# Designing a nanobody against a MalT-like TPR domain

The target is a MalT-like TPR region domain-containing protein from leotiomyceta fungi, possibly just one domain of it. The site spans a helical surface and the N-terminal loop.

Target sequence: MRETVGERDFYTANVAHKIAEHLIRLGRNEEAIAMINDALEIWSVDPNAHKNEIARTTFLKGKLLSDMGEMQKASIAFRVACGLRKDITKEARDLNSLTMEDFDEIVAFWAR

Starting nanobody (VHH): QVQLQESGGGLVQPGGSLRLSCAASGDLSDNLKMGWYRQAPGHQRELVAVKGQRYFTKYTESVKGRFTISRDNARKMVYLQMNSLKPEDTAVYYCNAVDPLKPLIGDENYDYWGQGTQVTVSS

This is the structural model for those sequences.
């Protein structure tokens, strides 16, 4: 894979996120983590251009890690996700009040 | 706290090969990009190669086709295979790890460097 990640590759990252949601529903947590990390790697080529997507996918990661008992890693993921959402929306919300819907609404409709 | 330790530098003749290794330890995130920079005397430190966990790979133009970066994520290692070495490759080579997400939220603990290993290419 070259350094450049084109528009089709960011589309691939959104698909990876949605596959991860499905894998979580199936209880395939390790595969879901792998898909999440794939999506985040693609976004991380130009992270400032993809803050909205990074926030949503990182929040999903935090929830999954928390369910898996990985509390320190989950805390890091939640800090990133919530910090980004706060910067995007200008709304400070308590972590316990946030759901995936709060992050779906900050990404493009077709990526939901 | 990420710690990086390089090895594998040395003196080699033009056309020769070296393999640099970097062992990473500490609190490694799943999102680290890892790679190699080099600095020759009187020059700025420059990127040589960087690799993401799975997909992203980038090389500076002058090393393409001669150098190969690879990672062993299970062993927390990153490698630089350097073939067809030239005198202009002479430099201190530094291992680097970057968490690309932490700067987005103002976290200053995102960028880590090794101490460097000397590579000298001369006849």
């Amino acid at each position: 894979m070259r350094e450049t990640v084109g528009e089709r590759d960011f589309y691939t990252a959104n698909v990876a996120h949605k596959i991860a949601e499905h894998l979580i529903r199936l209880g395939r947590n390790e595969e879901a983590i792998a898909m999440i990390n794939d999506a985040l790697e693609i976004w991380s080529v130009d992270p400032n251009a993809h803050k909205n997507e990074i926030a949503r996918t990182t929040f999903l990661k935090g929830k999954l890690l928390s369910d898996m008992g990985e509390m320190q890693k989950a805390s890091i993921a939640f800090r990133v996700a919530c910090g980004l959402r706060k910067d995007i929306t200008k709304e400070a919300r308590d972590l316990n009040s946030l759901t995936m819907e709060d992050f779906d609404e900050i990404v493009a409709f077709w990526a939901r | 706290q990420v710690q990086l330790q390089e090895s594998g530098g040395g003196l080699v003749q033009p056309g020769g090969s070296l393999r640099l290794s970097c062992a990473a330890s500490g609190d490694l995130s799943d999102n680290l990009k890892m790679g190699w920079y080099r600095q020759a005397p009187g020059h700025q430190r420059e990127l040589v190669a960087v690799k993401g966990q799975r997909y992203f790979t980038k090389y500076t133009e002058s090393v393409k086709g001669r150098f190969t970066i690879s990672r062993d994520n299970a062993r927390k290692m990153v490698y630089l295979q350097m073939n067809s070495l030239k005198p202009e490759d002479t430099a201190v080579y530094y291992c680097n790890a970057v968490d690309p997400l932490k700067p987005l939220i103002g976290d200053e603990n995102y960028d880590y460097w090794g101490q460097g290993t000397q590579v000298t290419v001369s006849s």

Residues are numbered sequentially along each chain, not by an antibody scheme. All structures and changes in binding described here are predictions, not measurements.

At the start, the binder's CDR2 lies against target D38 and E41, with backbone hydrogen bonds to E41. CDR3 covers a largely nonpolar patch around target I54, V80 and L84, while CDR1 reaches N37, S44 and K61. Each design is made from, and compared with, the best so far, called the template.

## Design 1

Does the I105M variant outperform the template at binding?

No, it is predicted to underperform, and I105 stays. In CDR3, this isoleucine rests against target R79, V80, G83 and L84. Methionine keeps only V80, and binder D107 loses its salt bridge to R79. A flexible, unbranched chain probably fits this helical surface less snugly.

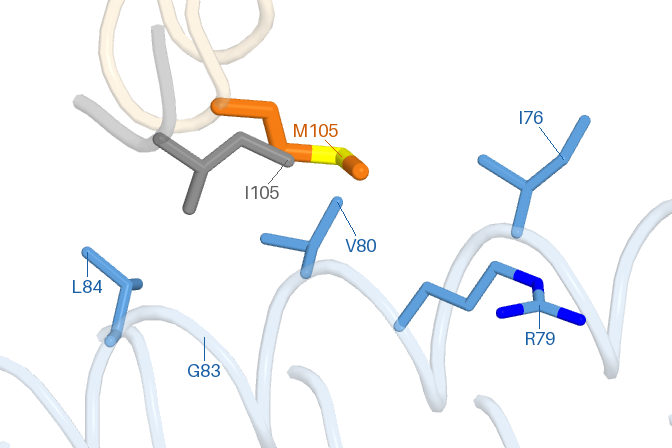
I105M beside target R79, V80, G83 and L84, with the old side chain gray, the new one orange and target residues blue. Here and below, any dashes link polar atoms that lie close in one sampled model; the text follows the consensus of the predictions, so the two can differ.

## Design 2

True or false: compared with the template, I105L changes binding very little.

False; predicted binding deteriorates, so I105 is kept. Leucine reaches target V80 and L84 but misses R79 and G83, and binder D107 again loses its salt bridge. Both replacements are nonpolar, which suggests that isoleucine's shape, branched close to the backbone, is what matters.

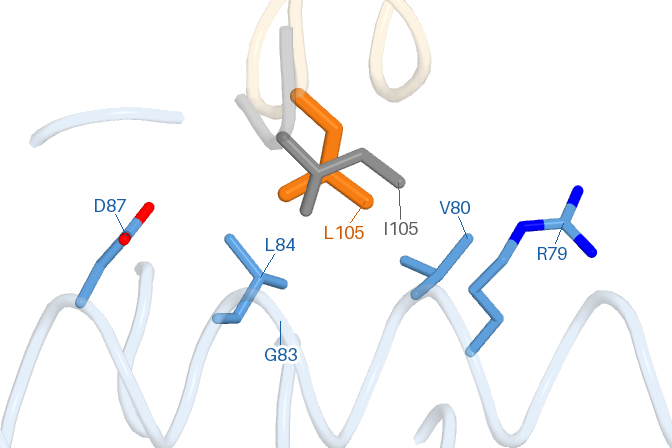
I105L with target R79, V80, G83 and L84.

## Design 3

Will Q53R let the binder engage the target more strongly?

Yes, more strongly in the model, and this becomes the template. In CDR2, glutamine offers only a backbone hydrogen bond to target E41. Arginine keeps it, lies against N37 and forms a salt bridge with D38, although binder R54 loses its packing against D38. A long, positive side chain appears to suit this acidic stretch.

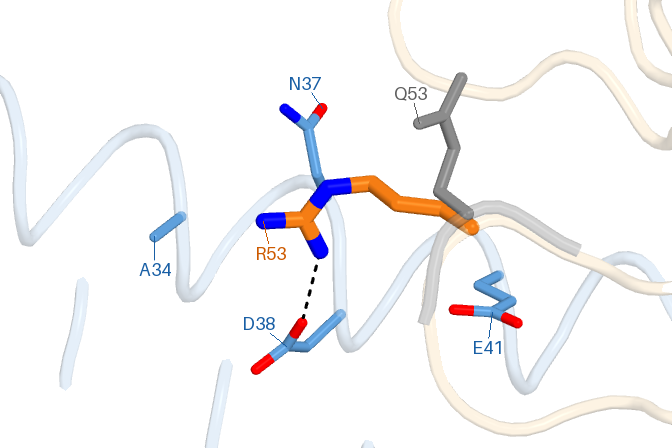
Q53R near target N37, D38 and E41.

## Design 4

Does the L104I variant outperform the template at binding?

No, it is expected to underperform, and L104 remains. This CDR3 leucine touches target P47, N48, I54 and L84; isoleucine misses N48. Elsewhere, binder K33 loses its hydrogen bond to the target's S44 backbone, binder F56 leaves V45, and binder I105 leaves R79. Moving the branch point may shift how the whole binder sits.

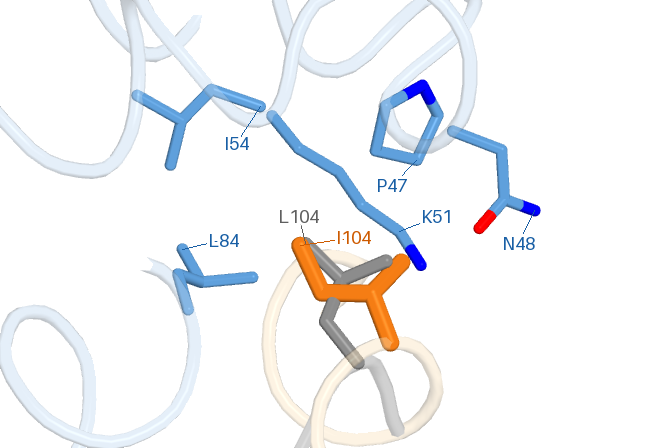
L104I among target P47, N48, I54 and L84.

## Design 5

True or false: compared with the template, K58Q changes binding very little.

True, according to the prediction, and the template is unchanged. The CDR2 lysine only grazes target E3, and glutamine makes no lasting contact. So marginal a charge seems to contribute little.

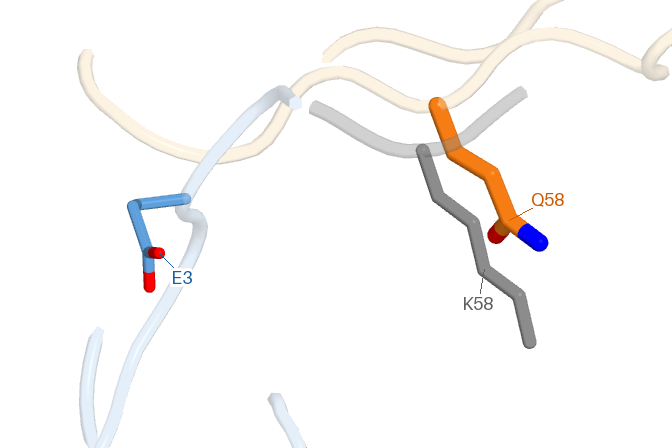
K58Q and target E3.

## Design 6

Will Y55F with T57Y let the binder engage the target more strongly?

Yes, the predicted grip is stronger, and both CDR2 changes are carried forward. Binder F55 gives up tyrosine's hydrogen bond to target D38 but keeps the D38 and E41 contacts and adds V5, R8 and I42. Binder Y57 rests on target T4, where threonine only brushed R2.

Binder D30 also gains a salt bridge to target K73, while binder F56 leaves V45 and binder K102 comes near the like-charged R79. Losing the hydroxyl may let ring 55 settle among nonpolar groups, but this design cannot separate the two changes.

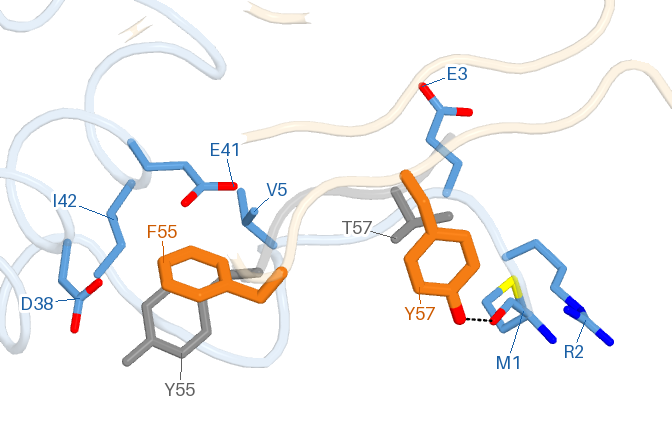
Y55F and T57Y with target R2, V5, D38, E41 and I42.

## Design 7

Does the variant with R53Y and Y57D outperform the template at binding?

No, it is predicted to underperform by a wide margin, and neither change is kept. In CDR2, Y53 retains arginine's contacts with target N37 and E41, while D57 loses T4. Binder D30 shifts from N37 toward K61 and K73, and binder K33 loses its bond to S44. Removing a positive charge and adding a negative one beside an acidic surface is a plausible cause, though neither change is isolated.

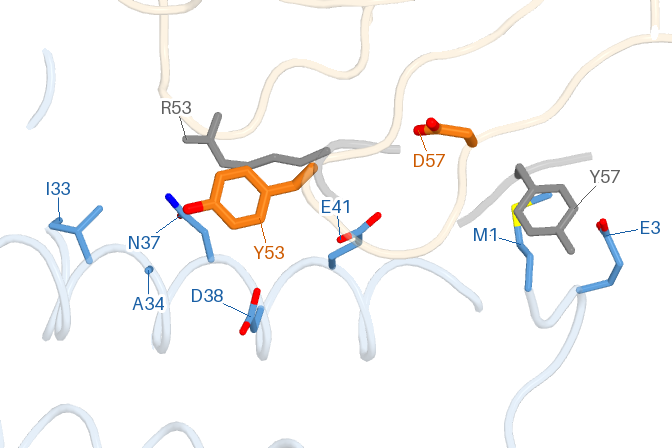
R53Y and Y57D near target E3, N37, D38 and E41.

## Design 8

True or false: compared with the template, Y57I changes binding very little.

True; computed binding is about the same, and Y57 stays. Isoleucine gives up the contact with target T4 and only skims M1 and E3, while binder L104 picks up target I54. The ring at 57 looks dispensable.

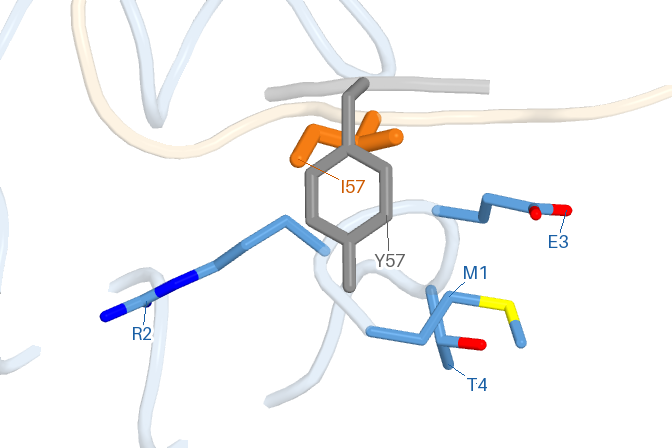
Y57I beside target M1, E3 and T4.

## Design 9

Will Y57E let the binder engage the target more strongly?

No, about as strongly in the model, so the template stands. Glutamate loses target T4 and finds no steady partner. Since position 57 tolerates even an acid, the likelier causes are Y55F for the gain in design 6 and R53Y for the loss in design 7.

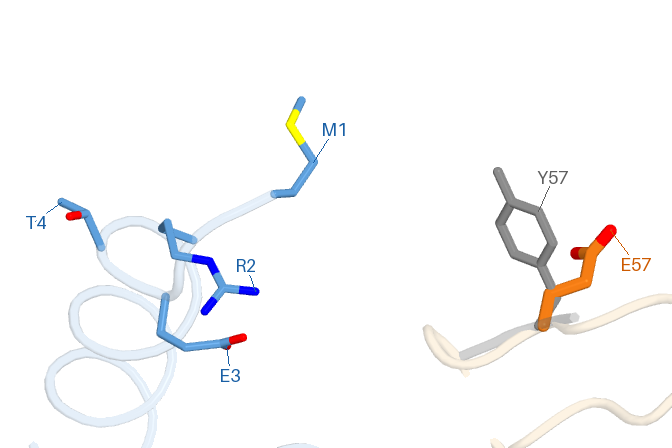
Y57E beside target M1, R2, E3 and T4.

## Design 10

Does the variant with K33I and D107K outperform the template at binding?

No, its predicted binding is far weaker, and both changes are dropped. In CDR1, isoleucine cannot make lysine's hydrogen bond to the target's S44 backbone. In CDR3, lysine replaces the acid that paired with target R79 and makes no stable contact. Binder F55 also leaves target I42, and new packing by binder R54, L101 and L104 apparently fails to compensate. Two polar links vanish together, so their separate costs are unknown.

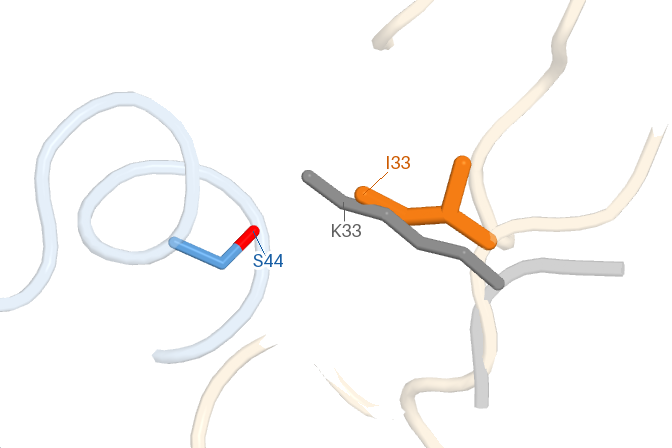
K33I next to target S44.

## Design 11

True or false: compared with the template, D27T changes binding very little.

True in the prediction, and D27 is retained. At this CDR1 position, aspartate and threonine alike only brush target Q72, so there is probably little to gain or lose.

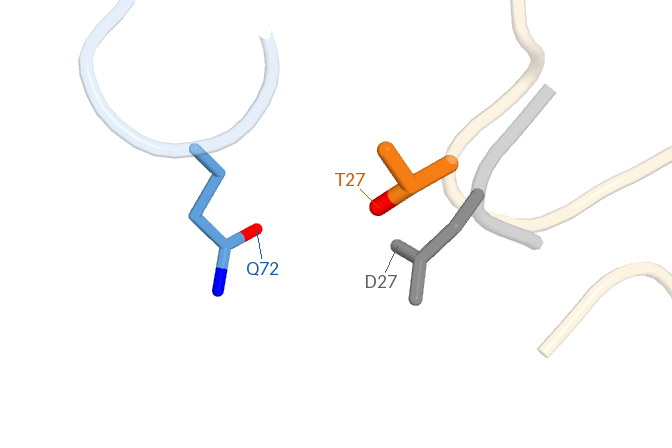
D27T and target Q72.

## Design 12

Will F55V let the binder engage the target more strongly?

No, less strongly by prediction, so F55 stays. Valine keeps the backbone hydrogen bond and packing at target E41 but loses V5, R8, D38 and I42. Binder N31, R54 and F56 gain contacts, seemingly not enough. This CDR2 position appears to need a ring's reach as well as nonpolar character.

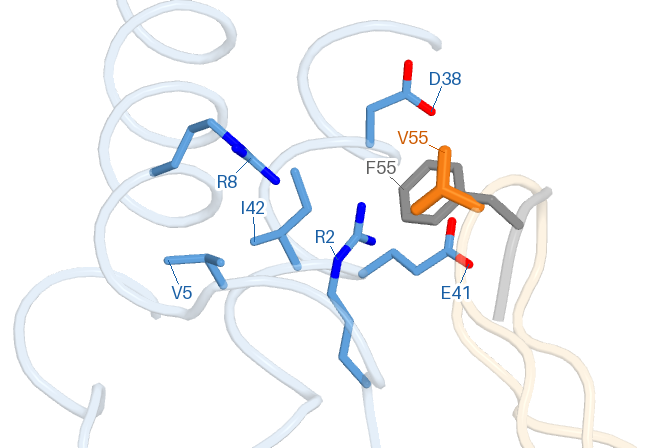
F55V among target V5, R8, D38, E41 and I42.

## Design 13

Does the F56R variant outperform the template at binding?

No, it underperforms in the model and is set aside. In this template, F56 of CDR2 holds target E41 only through its backbone. Arginine keeps that bond and adds packing against E3, V5, E41 and V45, but forms no salt bridge, and binder K33 loses its hydrogen bond to target S44. The long, positive chain may displace that lysine; more contact need not mean a better fit.

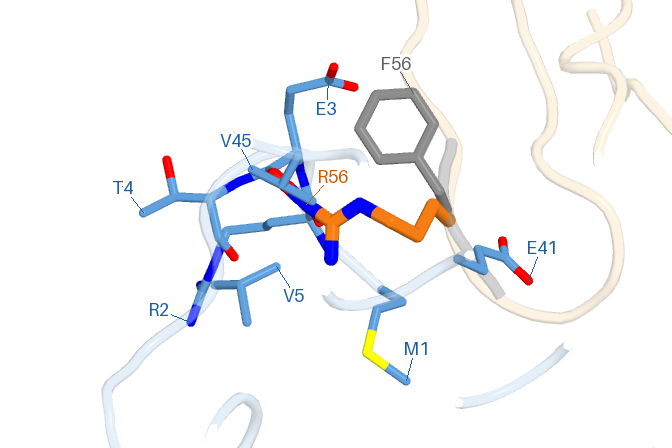
F56R with target E3, V5, E41 and V45.

## Design 14

True or false: compared with the template, G52K with Y57F changes binding very little.

True; predicted binding is similar, and neither CDR2 change is adopted. Where glycine hardly meets target E41, K52 lies against it and hydrogen bonds to S44, including its backbone. F57 trades target T4 for M1, and binder N31 and F56 gain contacts. However, binder K33 loses its S44 bond and binder R53 its backbone bond to E41. The new lysine may simply take over the old one's role.

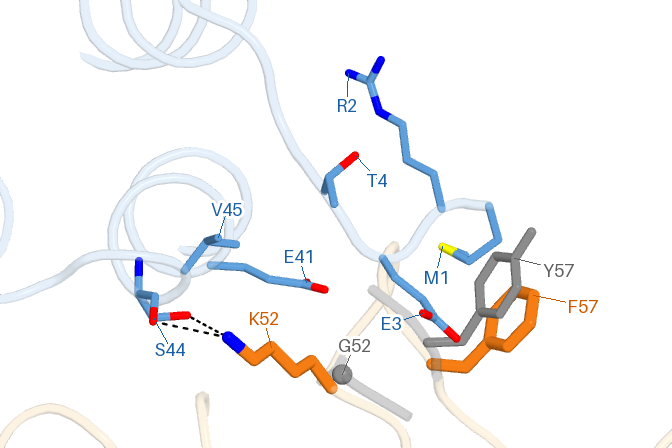
G52K and Y57F with target M1, T4, E41 and S44.

## Design 15

Will F56S let the binder engage the target more strongly?

Yes, stronger binding is predicted, and this is the new template. Serine keeps the backbone bond to target E41, sits against that residue and adds hydrogen bonds to E3 and E41. Binder K33 gains a salt bridge with E3 and packing against E3 and S44, although binder D30 loses its bridge to K73. Unlike phenylalanine or arginine, a small hydroxyl side chain seems to serve the acids while leaving room for K33.

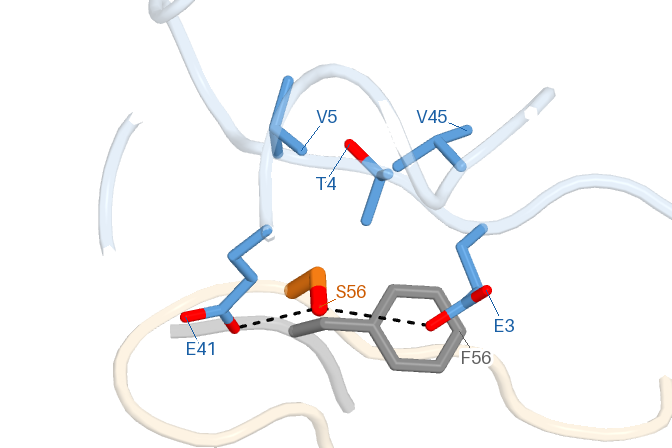
F56S near target E3, E41 and V45.

## Design 16

Does the K33F variant outperform the template at binding?

No, it is computed to underperform, and K33 stays. Phenylalanine rests on target E41 and S44 but forfeits lysine's salt bridge to E3 and hydrogen bond to the S44 backbone. Binder F55, S56 and Y57 also lose contacts with the target's N-terminal segment. As design 10 hints, nonpolar bulk seems a poor substitute for this amino group.

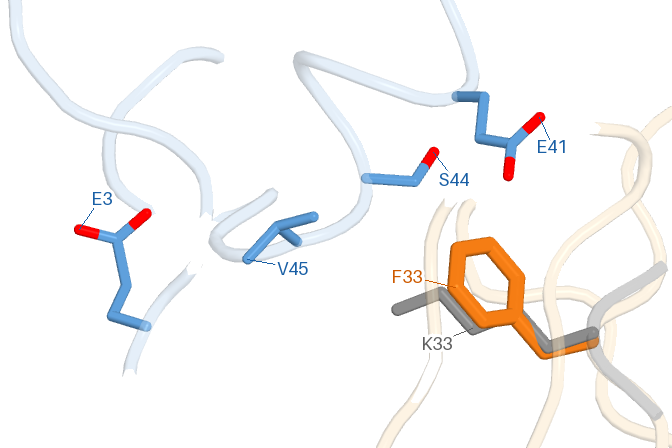
K33F with target E3, E41 and S44.

## Design 17

True or false: compared with the template, K102L changes binding very little.

False; predicted binding improves, and L102 joins the template. The CDR3 lysine has no steady partner, and leucine only lightly touches target I76, R79 and V80. Binder L101 gains packing against target L40, while binder S56 loses its bond to E3. Leucine's own contacts explain little; the benefit may come from removing a positive charge near R79 and letting the loop settle.

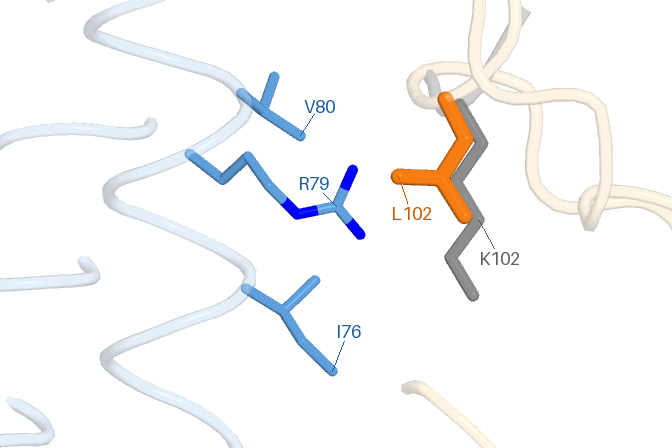
K102L beside target I76, R79 and V80.

## Design 18

Will G52L with L104Q let the binder engage the target more strongly?

No, much less strongly in the model, and neither change is kept. In CDR3, Q104 retains target P47 but loses N48, I54 and L84. In CDR2, L52 presses against target E41, while binder K33 loses its S44 contacts and binder R53 its backbone bond to E41, much as with G52K. Crowding at 52 and a polar group on the nonpolar patch could both contribute.

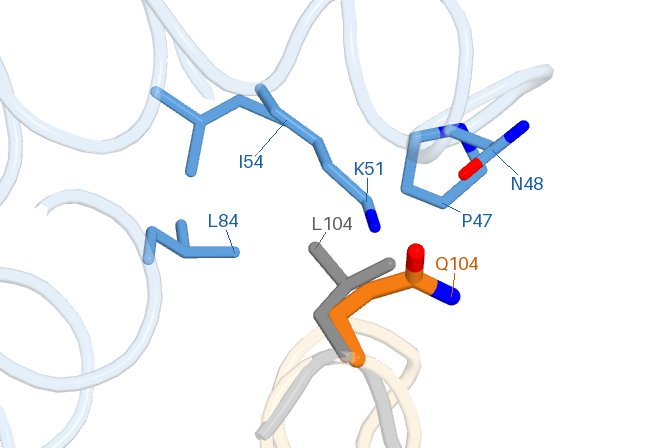
L104Q among target P47, N48, I54 and L84.

## What this target wants from a binder

Design 17 is the best overall, carrying Q53R, Y55F, F56S, T57Y and K102L. It is predicted to bind far better than the starting nanobody, with a confidently modelled interface.

Final sequence: QVQLQESGGGLVQPGGSLRLSCAASGDLSDNLKMGWYRQAPGHQRELVAVKGRRFSYKYTESVKGRFTISRDNARKMVYLQMNSLKPEDTAVYYCNAVDPLLPLIGDENYDYWGQGTQVTVSS

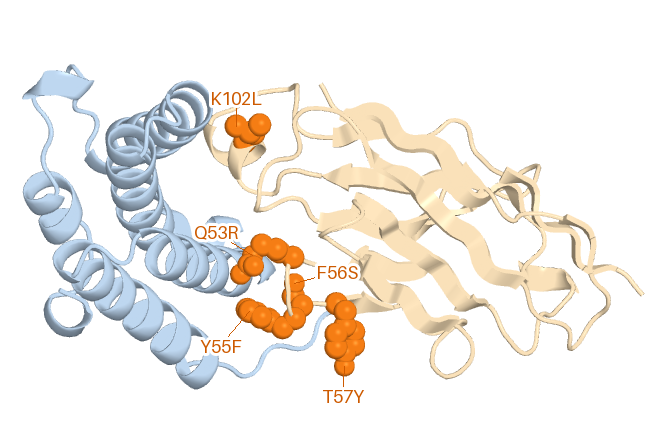
The final complex, with the target pale blue, the binder pale orange and side chains that differ from the start as orange spheres.

Along the target's acidic helix, the predictions favor backbone hydrogen bonds from binder residues 53 to 56 to E41, with arginines at 53 and 54 pairing with D38. They favor phenylalanine at 55 against target I42, a small polar serine at 56, and lysine at 33 bonding to the target's S44 backbone.

On the nonpolar patch, they favor precise shapes: leucine at 104 against target P47, I54 and L84, and isoleucine at 105 against V80, G83 and L84. Leucine is preferred to lysine at 102. Binder L101 adds packing against target L40 and I54, while binder D30 and D107 pair with target K61 and R79, though these three positions are not tested alone.

Binder positions 27, 57 and 58 appear tolerant. The predictions argue against shrinking the ring at 55, placing bulk at 56, making 33 nonpolar, or exchanging 104 and 105 even for close relatives. Side chains at 52 and added positive charge near target R79 also call for caution.